Reading an Antibody Interface on a Streptomyces Ricin B Lectin Domain

The target is a ricin B lectin domain-containing protein from Streptomyces, and the sequence shown may be only one domain of it. The binder is an antibody Fv, a heavy-chain and a light-chain variable domain. Residues are numbered sequentially along each chain.

Target sequence: MVASGFVWALSCTPANATAVAGSWGVYAGPKACLDYRADWGVYVTGCNGSTYQTWYFDPDVPKTALRQRASGLCLTVRSGGPVMRACNASDPAAFWHVAGPNLAINNDYYPFNCLGRQTNDRVNLAICTGGESQVWYMWP

Starting design: VH: QVQLVQSGAEVRKPGASVKVSCKASGDTFRNYAYSWVRQAPGQGLEWMGGIFLLLEFINYAQAFQGRVTITANESTSTAYMELSSLRSEDTAIYYCARLGRRHGMLDYWGAGTLVTVSS VL: DIQMTQSPSTLSASIGDRVTITCRASEGIYSTLAWYQQKPGKAPKLLIYKASKLQSGAPSRFSGSGSGTDFTLTISSLQPDDFATYYCQQKDFGSRTFGGGTKLEIK

This is the structural model for those sequences.
Amino acid sequence: MVASGFVWALSCTPANATAVAGSWGVYAGPKACLDYRADWGVYVTGCNGSTYQTWYFDPDVPKTALRQRASGLCLTVRSGGPVMRACNASDPAAFWHVAGPNLAINNDYYPFNCLGRQTNDRVNLAICTGGESQVWYMWP
Amino acid sequence: QVQLVQSGAEVRKPGASVKVSCKASGDTFRNYAYSWVRQAPGQGLEWMGGIFLLLEFINYAQAFQGRVTITANESTSTAYMELSSLRSEDTAIYYCARLGRRHGMLDYWGAGTLVTVSS
Amino acid sequence: DIQMTQSPSTLSASIGDRVTITCRASEGIYSTLAWYQQKPGKAPKLLIYKASKLQSGAPSRFSGSGSGTDFTLTISSLQPDDFATYYCQQKDFGSRTFGGGTKLEIK
Repeated sequence: MVASGFVWALSCTPANATAVAGSWGVYAGPKACLDYRADWGVYVTGCNGSTYQTWYFDPDVPKTALRQRASGLCLTVRSGGPVMRACNASDPAAFWHVAGPNLAINNDYYPFNCLGRQTNDRVNLAICTGGESQVWYMWP
Repeated sequence: QVQLVQSGAEVRKPGASVKVSCKASGDTFRNYAYSWVRQAPGQGLEWMGGIFLLLEFINYAQAFQGRVTITANESTSTAYMELSSLRSEDTAIYYCARLGRRHGMLDYWGAGTLVTVSS
Repeated sequence: DIQMTQSPSTLSASIGDRVTITCRASEGIYSTLAWYQQKPGKAPKLLIYKASKLQSGAPSRFSGSGSGTDFTLTISSLQPDDFATYYCQQKDFGSRTFGGGTKLEIK
């Protein structure tokens, strides 16, 4: 039944319905951009406009992947905190709730936990507090 | 209503500099990013660079690195583009445009400023 | 640097025709593509963003499709007001690239 399979696929593939629609910088503040390098992990550093600081997501959907252009990987939560992994539409830990261009980024699997910048510029996932370390600006 | 009002036409000799202004109205200036795009006669669009005051972000197209300076004055809601070491090939209409905050595309444009570089 | 290759560079068509313009990115850009219309002596005007979303105020005869590297702008039934130059644009964080343009002329 092609029609049944088609309807099921559309209704059961939120990653396709929530696919990225724009590229963005993800800022922890002025001159402070979200970055990932394989040997450094997920961290914040000076903004350089590179593909390592270019993120694909859709702020207009309830949950979105955060995919880095340089690696093609998706920001994902594992037991040690935020990591980059192959994008998996069936893994809610790889999806995020973004509240607009300048607010908190909380995880779909851990909805009361927010992405945060630590004082050593590492990035963690912790209880959402509304504090400045958990405020992100997502600007194209 | 968002409006981008650009300064008037300019004539310059080769080797000089020109500074074009773009006054924005309708929204809080520092909360938006602005780009400069030029178009030589009969040619396509060429992105030159942009500025976003809220995040202290300025970026230039590689072709213009070293010759273009983009600045802004928040108190007057005005963005500026200065192009130095002018050549005849720099004769063009220079547009400012504002990025849409939800898609990042250029959704509001100024009317353009003609810059003519001639001996 | 992502390069945008637009084709054709010039297209002649008659009122009522279905018109298709293509744009190809040198690397995958998902759906981060816009289409602009520019009439002589005027600033460009945003028509389509997110590859397929029609900008407010743009006529419904315009549609966009594609993702990844290959994108298409379609005018379902060409009107006199549609004779213009069309540009695709991708954006990178902090950088933007336009296609070379497609001039749509009356036949």

The site on the target mixes strands and loops. Small residues (Ala21, Gly22, Ser23) lie close in sequence to aromatic ones (Trp24, Tyr27), and Tyr56, Tyr137 and Trp139 add more aromatic surface. Charge comes from Lys31, Asp58, Asp60, Arg67 and Arg69. In the starting model, heavy-chain CDR-H2 covers Tyr27, Lys31, Tyr137 and Trp139, while the light chain covers the Ala21 to Gly25 stretch and its surroundings. Structures and rankings alike are computed estimates of interface quality, and no experiment stands behind them.

Each design below is compared with the parent sequence, the best design up to that point. Try to guess each answer before reading it.

How does heavy-chain p.Glu56Tyr + light-chain p.Lys91His compare with the parent sequence? In CDR-H2, Glu56 touches the target's Pro30 and Lys31 and forms a salt bridge with Lys31. In CDR-L3, Lys91 hydrogen-bonds to the target's Ser23 and rests against Pro140.

Prediction: the design ranks far worse, and the parent sequence stands. The model offers no pose reliable enough to read new contacts from. A likely reason is that Tyr has no negative charge to offer Lys31, though the two mutations cannot be separated.

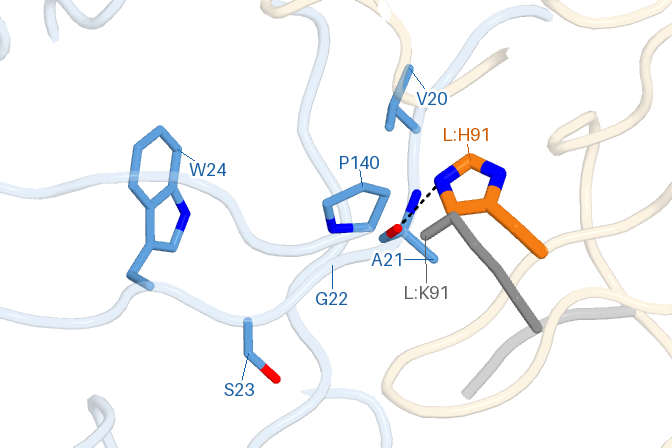
Close-up of light-chain p.Lys91His, with the target's Val20, Ala21, Gly22, Ser23, Trp24 and Pro140. The close-ups each come from a single predicted structure, whose polar contacts are dashed; the text goes by what most predictions agree on, which may be fewer bonds.

What follows from heavy-chain p.Leu55Lys + light-chain p.Arg96Ala? Leu55, in CDR-H2, lies against the target's Tyr27 and Tyr137, and its backbone hydrogen-bonds with that of Lys31. Arg96, in CDR-L3, makes only slight contact with Pro140.

Prediction: this pair is far inferior by the score, so neither mutation is kept. Its contacts cannot be read with confidence. The new Lys probably suits the spot poorly, since it brings a positive charge close to the target's own Lys31.

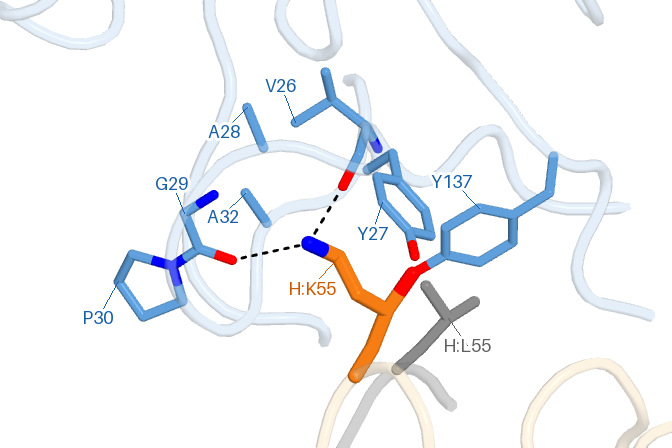
Close-up of heavy-chain p.Leu55Lys, with the target's Val26, Tyr27, Ala28, Gly29, Pro30, Ala32 and Tyr137.

Do light-chain p.Glu27Arg + light-chain p.Thr32Ala change the picture? Both positions are in CDR-L1. Glu27 forms a salt bridge with the target's Arg69, and Thr32 touches Gly22, Ser23 and Tyr56.

Prediction: the design is computed to be about level with the parent sequence, which is retained. Arg27 has no lasting contact with the target, and Ala32 keeps only Gly22. Asp92 of the light chain gains a hydrogen bond to Ser23 but loses its bond to Thr54. Arg27 likely cannot replace the lost salt bridge because it carries the same charge as Arg69, yet the loss costs little overall here.

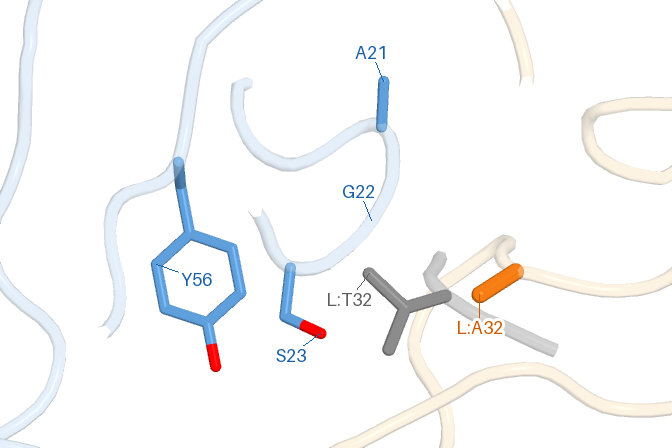
Close-up of light-chain p.Thr32Ala, with the target's Ala21, Gly22, Ser23 and Tyr56.

How does heavy-chain p.Gly100Ala + light-chain p.Thr32Ser fare? Gly100, in CDR-H3, makes slight contact with the target's Pro140. Thr32 still touches Gly22, Ser23 and Tyr56.

Prediction: the design ranks better, and both mutations pass into the new parent sequence. Ala100 still only grazes Pro140, and Ser32 has light contact with Ala21, Gly22, Ser23 and Tyr56. These contacts do not explain the gain, and nothing shows which mutation supplies it.

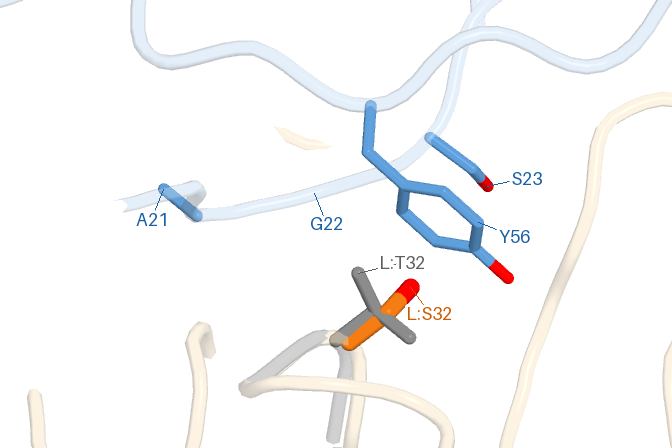
Close-up of light-chain p.Thr32Ser, with the target's Ala21, Gly22, Ser23 and Tyr56.

What if heavy-chain p.Arg102Ile + light-chain p.Asp92Thr are introduced? Arg102, in CDR-H3, forms a salt bridge with the target's Asp60. Asp92, in CDR-L3, sits against Thr54.

Prediction: the combination is computed to be strongly unfavorable, and the parent sequence is unchanged. No trustworthy arrangement emerges. Ile is uncharged and cannot pair with Asp60, which is a plausible part of the cost.

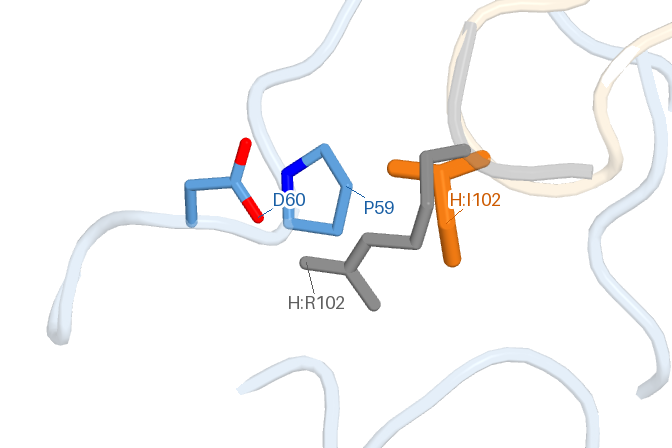
Close-up of heavy-chain p.Arg102Ile, the variant laid onto the earlier design's pose, with the target's Pro59 and Asp60.

Can heavy-chain p.Arg101Leu + light-chain p.Ser32Asn be accommodated? Arg101, in CDR-H3, lies against the target's Trp139. Ser32 has its light contacts with Ala21, Gly22, Ser23 and Tyr56.

Prediction: by the score, the design is far inferior, and it is set aside. Again the modelled placement is too uncertain to list contacts. Asn is bulkier than Ser, which may matter beside such small target residues, but the loss of Arg101 could weigh as much.

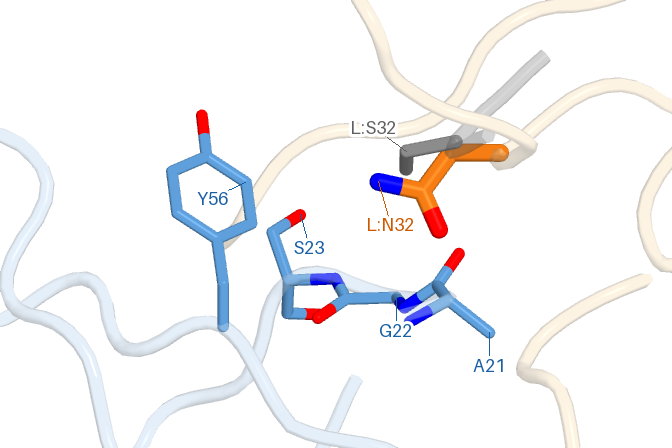
Close-up of light-chain p.Ser32Asn, with the target's Ala21, Gly22, Ser23 and Tyr56.

Where does heavy-chain p.Leu55Trp + heavy-chain p.Arg101Leu rank? In this parent sequence Leu55 touches the target's Tyr27, Tyr137 and Trp139, and still shares a backbone hydrogen bond with Lys31. Arg101 rests on Trp139.

Prediction: it ranks worse, and the parent sequence stays. Trp55 does gain a hydrogen bond to Tyr27 and touches Gly29 and Tyr137, but Leu101 only brushes Trp24 and Pro140. Nearby, Glu56 loses its contact with Pro30 and Lys31. The larger Trp may disturb its neighbors, so local gains need not improve the whole.

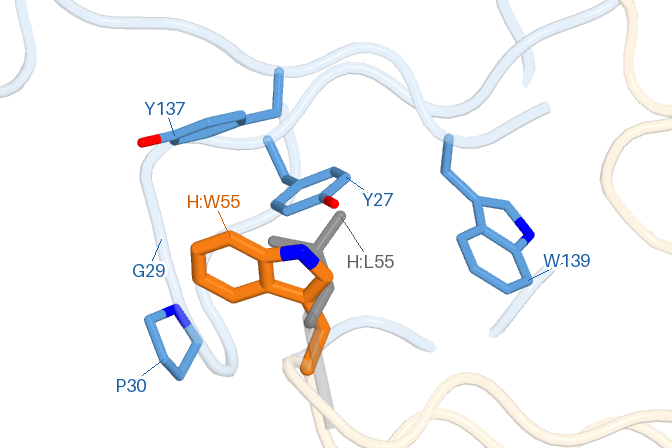
Close-up of heavy-chain p.Leu55Trp, with the target's Tyr27, Gly29, Pro30, Tyr137 and Trp139.

What do light-chain p.Ser32Phe + light-chain p.Phe93Tyr do? Ser32 makes only light contacts. Phe93, in CDR-L3, is a broad contact, touching the target's Trp24, Gly25, Tyr27, Cys33, Gly49, Gln53 and Thr54.

Prediction: the pair is computed to be unfavorable and is not adopted. Phe32 lies on Ala21 and Gly22. Tyr93 hydrogen-bonds to Tyr27, and its backbone bonds to Ser23, but it no longer touches Cys33 or Gln53. On the heavy chain, Glu56 loses its salt bridge with Lys31. One plausible cost is the bulk of Phe at a position where Ser fits lightly.

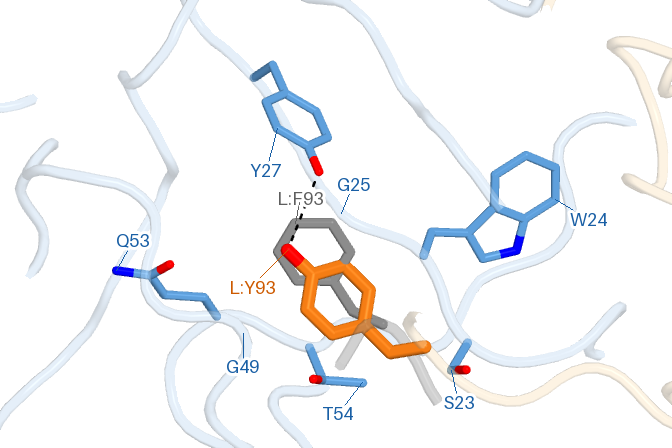
Close-up of light-chain p.Phe93Tyr, with the target's Ser23, Trp24, Gly25, Tyr27, Gly49, Gln53 and Thr54.

Does heavy-chain p.Phe52Val + heavy-chain p.Glu56Asp hold up? Both are in CDR-H2. Phe52 lies on the target's Trp139, while Glu56 touches Pro30 and pairs with Lys31.

Prediction: the design is inferior by the score, and the parent sequence is kept. Val52 still reaches Trp139, but Asp56 only skims Lys31 and the salt bridge is gone. Asp keeps the charge on a shorter side chain, which probably explains the weaker reach. How much Val52 contributes is unclear.

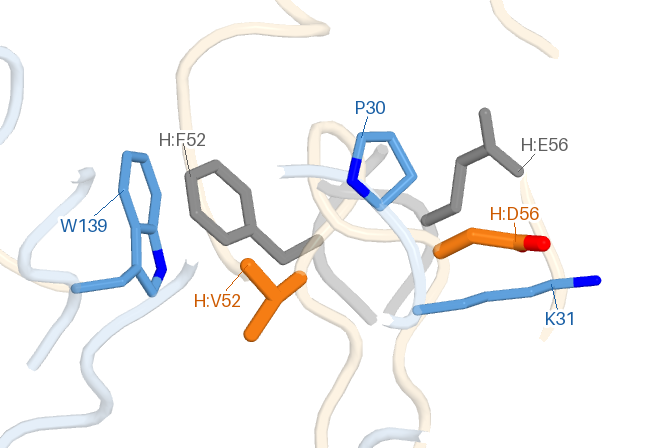
Close-up of heavy-chain p.Glu56Asp and heavy-chain p.Phe52Val, with the target's Pro30, Lys31 and Trp139.

How does light-chain p.Ser32Ala + light-chain p.Lys50Tyr compare? Ser32 is in light contact with its small neighbors. Lys50, in CDR-L2, touches the target's Ala21 and forms salt bridges with Asp58 and Asp60.

Prediction: this design ranks worse and is dropped. Ala32 touches Gly22 and shares a backbone hydrogen bond with Ala21, and Tyr50 touches Ala21 and Gly22. Light-chain Lys53 picks up a salt bridge with Asp60. Tyr has no positive charge for the two acids, a likely disadvantage that Lys53 only partly offsets.

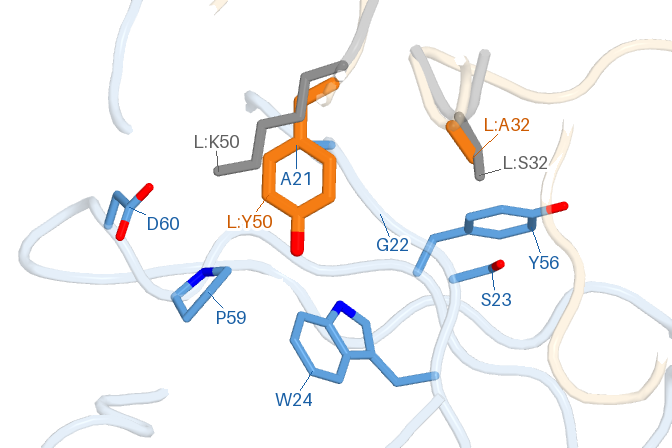
Close-up of light-chain p.Lys50Tyr and light-chain p.Ser32Ala, with the target's Ala21, Gly22, Ser23, Trp24, Tyr56, Pro59 and Asp60.

What becomes of light-chain p.Ser32Tyr + light-chain p.Phe93Tyr? Ser32 and Phe93 have the same contacts as before: light ones for Ser32, and a wide patch from Trp24 to Thr54 for Phe93.

Prediction: the design ranks far worse, leaving the parent sequence in place. The model does not settle on a dependable pose. Tyr32 is much larger than Ser, so crowding is a reasonable guess, but the share due to Tyr93 is unknown.

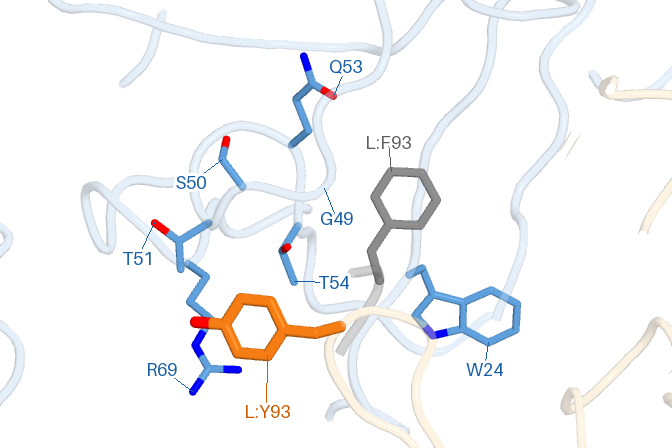
Close-up of light-chain p.Phe93Tyr, with the target's Trp24, Gly49, Ser50, Thr51, Gln53, Thr54 and Arg69.

What is the effect of heavy-chain p.Leu99Ala + heavy-chain p.Leu106Phe? Both are in CDR-H3. Leu99 has slight contact with the target's Pro140, and Leu106 has no lasting contact with the target.

Prediction: the design is far superior by the score, and both mutations join the parent sequence. Neither new residue makes a steady contact itself. Elsewhere, heavy-chain Phe57 now meets Trp139, light-chain Tyr30 meets Ala21, and the Lys91 side chain hydrogen-bonds to the backbone of Pro140. Glu56 loses its salt bridge with Lys31, and Leu55 its backbone bond there. The benefit may be indirect, but the contacts do not establish how it arises or which mutation matters.

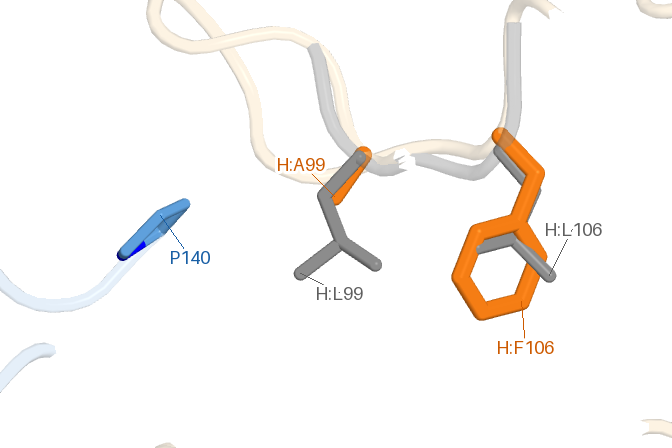
Close-up of heavy-chain p.Leu99Ala and heavy-chain p.Leu106Phe, the old binder laid onto the new pose, with the target's Pro140.

Is there room for heavy-chain p.Leu55Phe + light-chain p.Lys91Asn? Leu55 touches the target's Tyr27, Tyr137 and Trp139. Lys91 hydrogen-bonds to the backbone of Ser23 and Pro140 and lies against Trp24 and Pro140.

Prediction: the pair is computed to be highly unfavorable, and the parent sequence remains. No contacts can be assigned with confidence. Asn is shorter than Lys and may not reach both backbone partners, though Phe55 could equally be at fault.

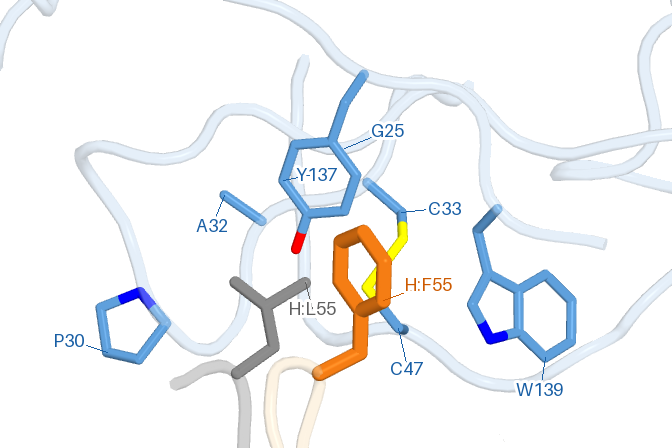
Close-up of heavy-chain p.Leu55Phe, with the target's Gly25, Pro30, Ala32, Cys33, Cys47, Tyr137 and Trp139.

How does heavy-chain p.Arg102Trp + heavy-chain p.Gly104Leu score? Arg102 touches the target's Asp60 and forms a salt bridge with it. Gly104, also in CDR-H3, barely meets Trp24.

Prediction: the design ranks far worse, and neither mutation is carried forward. The modelled pose is again too unsure to interpret. Trp, like Ile earlier, lacks the positive charge that pairs with Asp60, while the added bulk of Leu104 may also contribute.

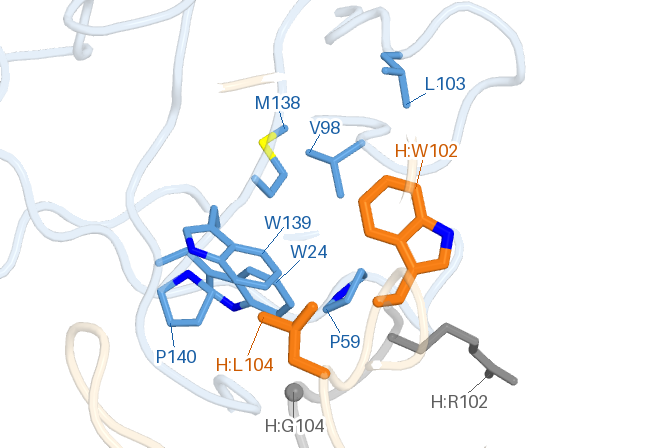
Close-up of heavy-chain p.Arg102Trp and heavy-chain p.Gly104Leu, with the target's Trp24, Pro59, Val98, Leu103, Met138, Trp139 and Pro140.

The best design overall therefore carries heavy-chain p.Leu99Ala + heavy-chain p.Gly100Ala + heavy-chain p.Leu106Phe + light-chain p.Thr32Ser, and it ranks far better than the starting design.

Final design: VH: QVQLVQSGAEVRKPGASVKVSCKASGDTFRNYAYSWVRQAPGQGLEWMGGIFLLLEFINYAQAFQGRVTITANESTSTAYMELSSLRSEDTAIYYCARAARRHGMFDYWGAGTLVTVSS VL: DIQMTQSPSTLSASIGDRVTITCRASEGIYSSLAWYQQKPGKAPKLLIYKASKLQSGAPSRFSGSGSGTDFTLTISSLQPDDFATYYCQQKDFGSRTFGGGTKLEIK

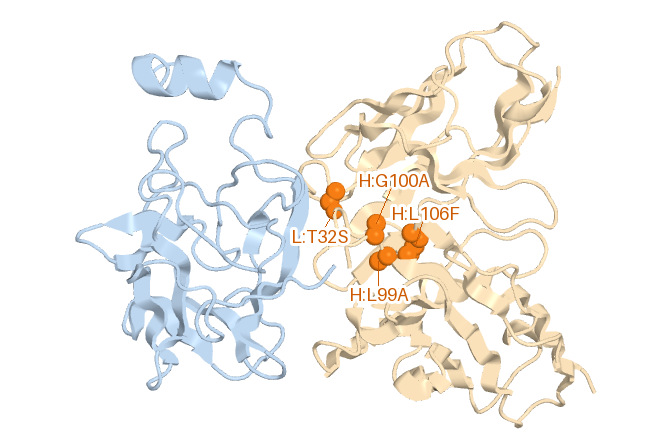
The whole final complex, target pale blue and binder pale orange, with the side chains that differ from the start as orange spheres.

What does this target want from a binder? The predictions favor positive charge facing its acids: heavy-chain Arg102 toward Asp60, and light-chain Lys50 toward Asp58 and Asp60. Every replacement tried there is uncharged and ranks worse, though always alongside a second mutation. They also favor light-chain Lys91, whose side chain reaches the backbone of Ser23 and Pro140; His and Asn both appear in far worse designs.

Against the aromatic surface, the predictions favor hydrophobic CDR-H2 residues: Phe52 and Phe57 on Trp139, and Leu55 among Tyr27, Tyr137 and Trp139. Lys, Trp and Phe at position 55 all belong to losing pairs. Light-chain Phe93 is best left alone, since Tyr falls behind in both designs that contain it. Light-chain position 32 seems to suit a small residue: Ser is in the best design, Ala is level in one pair and worse in another, and Asn, Phe and Tyr occur only in worse ones.

Some contacts look less essential. The light-chain Glu27 salt bridge can go at little computed cost, and the best design lacks the one between heavy-chain Glu56 and Lys31, even though Tyr and Asp at 56 accompany poorer rankings. The largest gain comes with CDR-H3 changes that make no steady contact themselves, so positions beyond the direct interface deserve testing too. Because the mutations are always paired, each of these lessons is a lead to check one change at a time.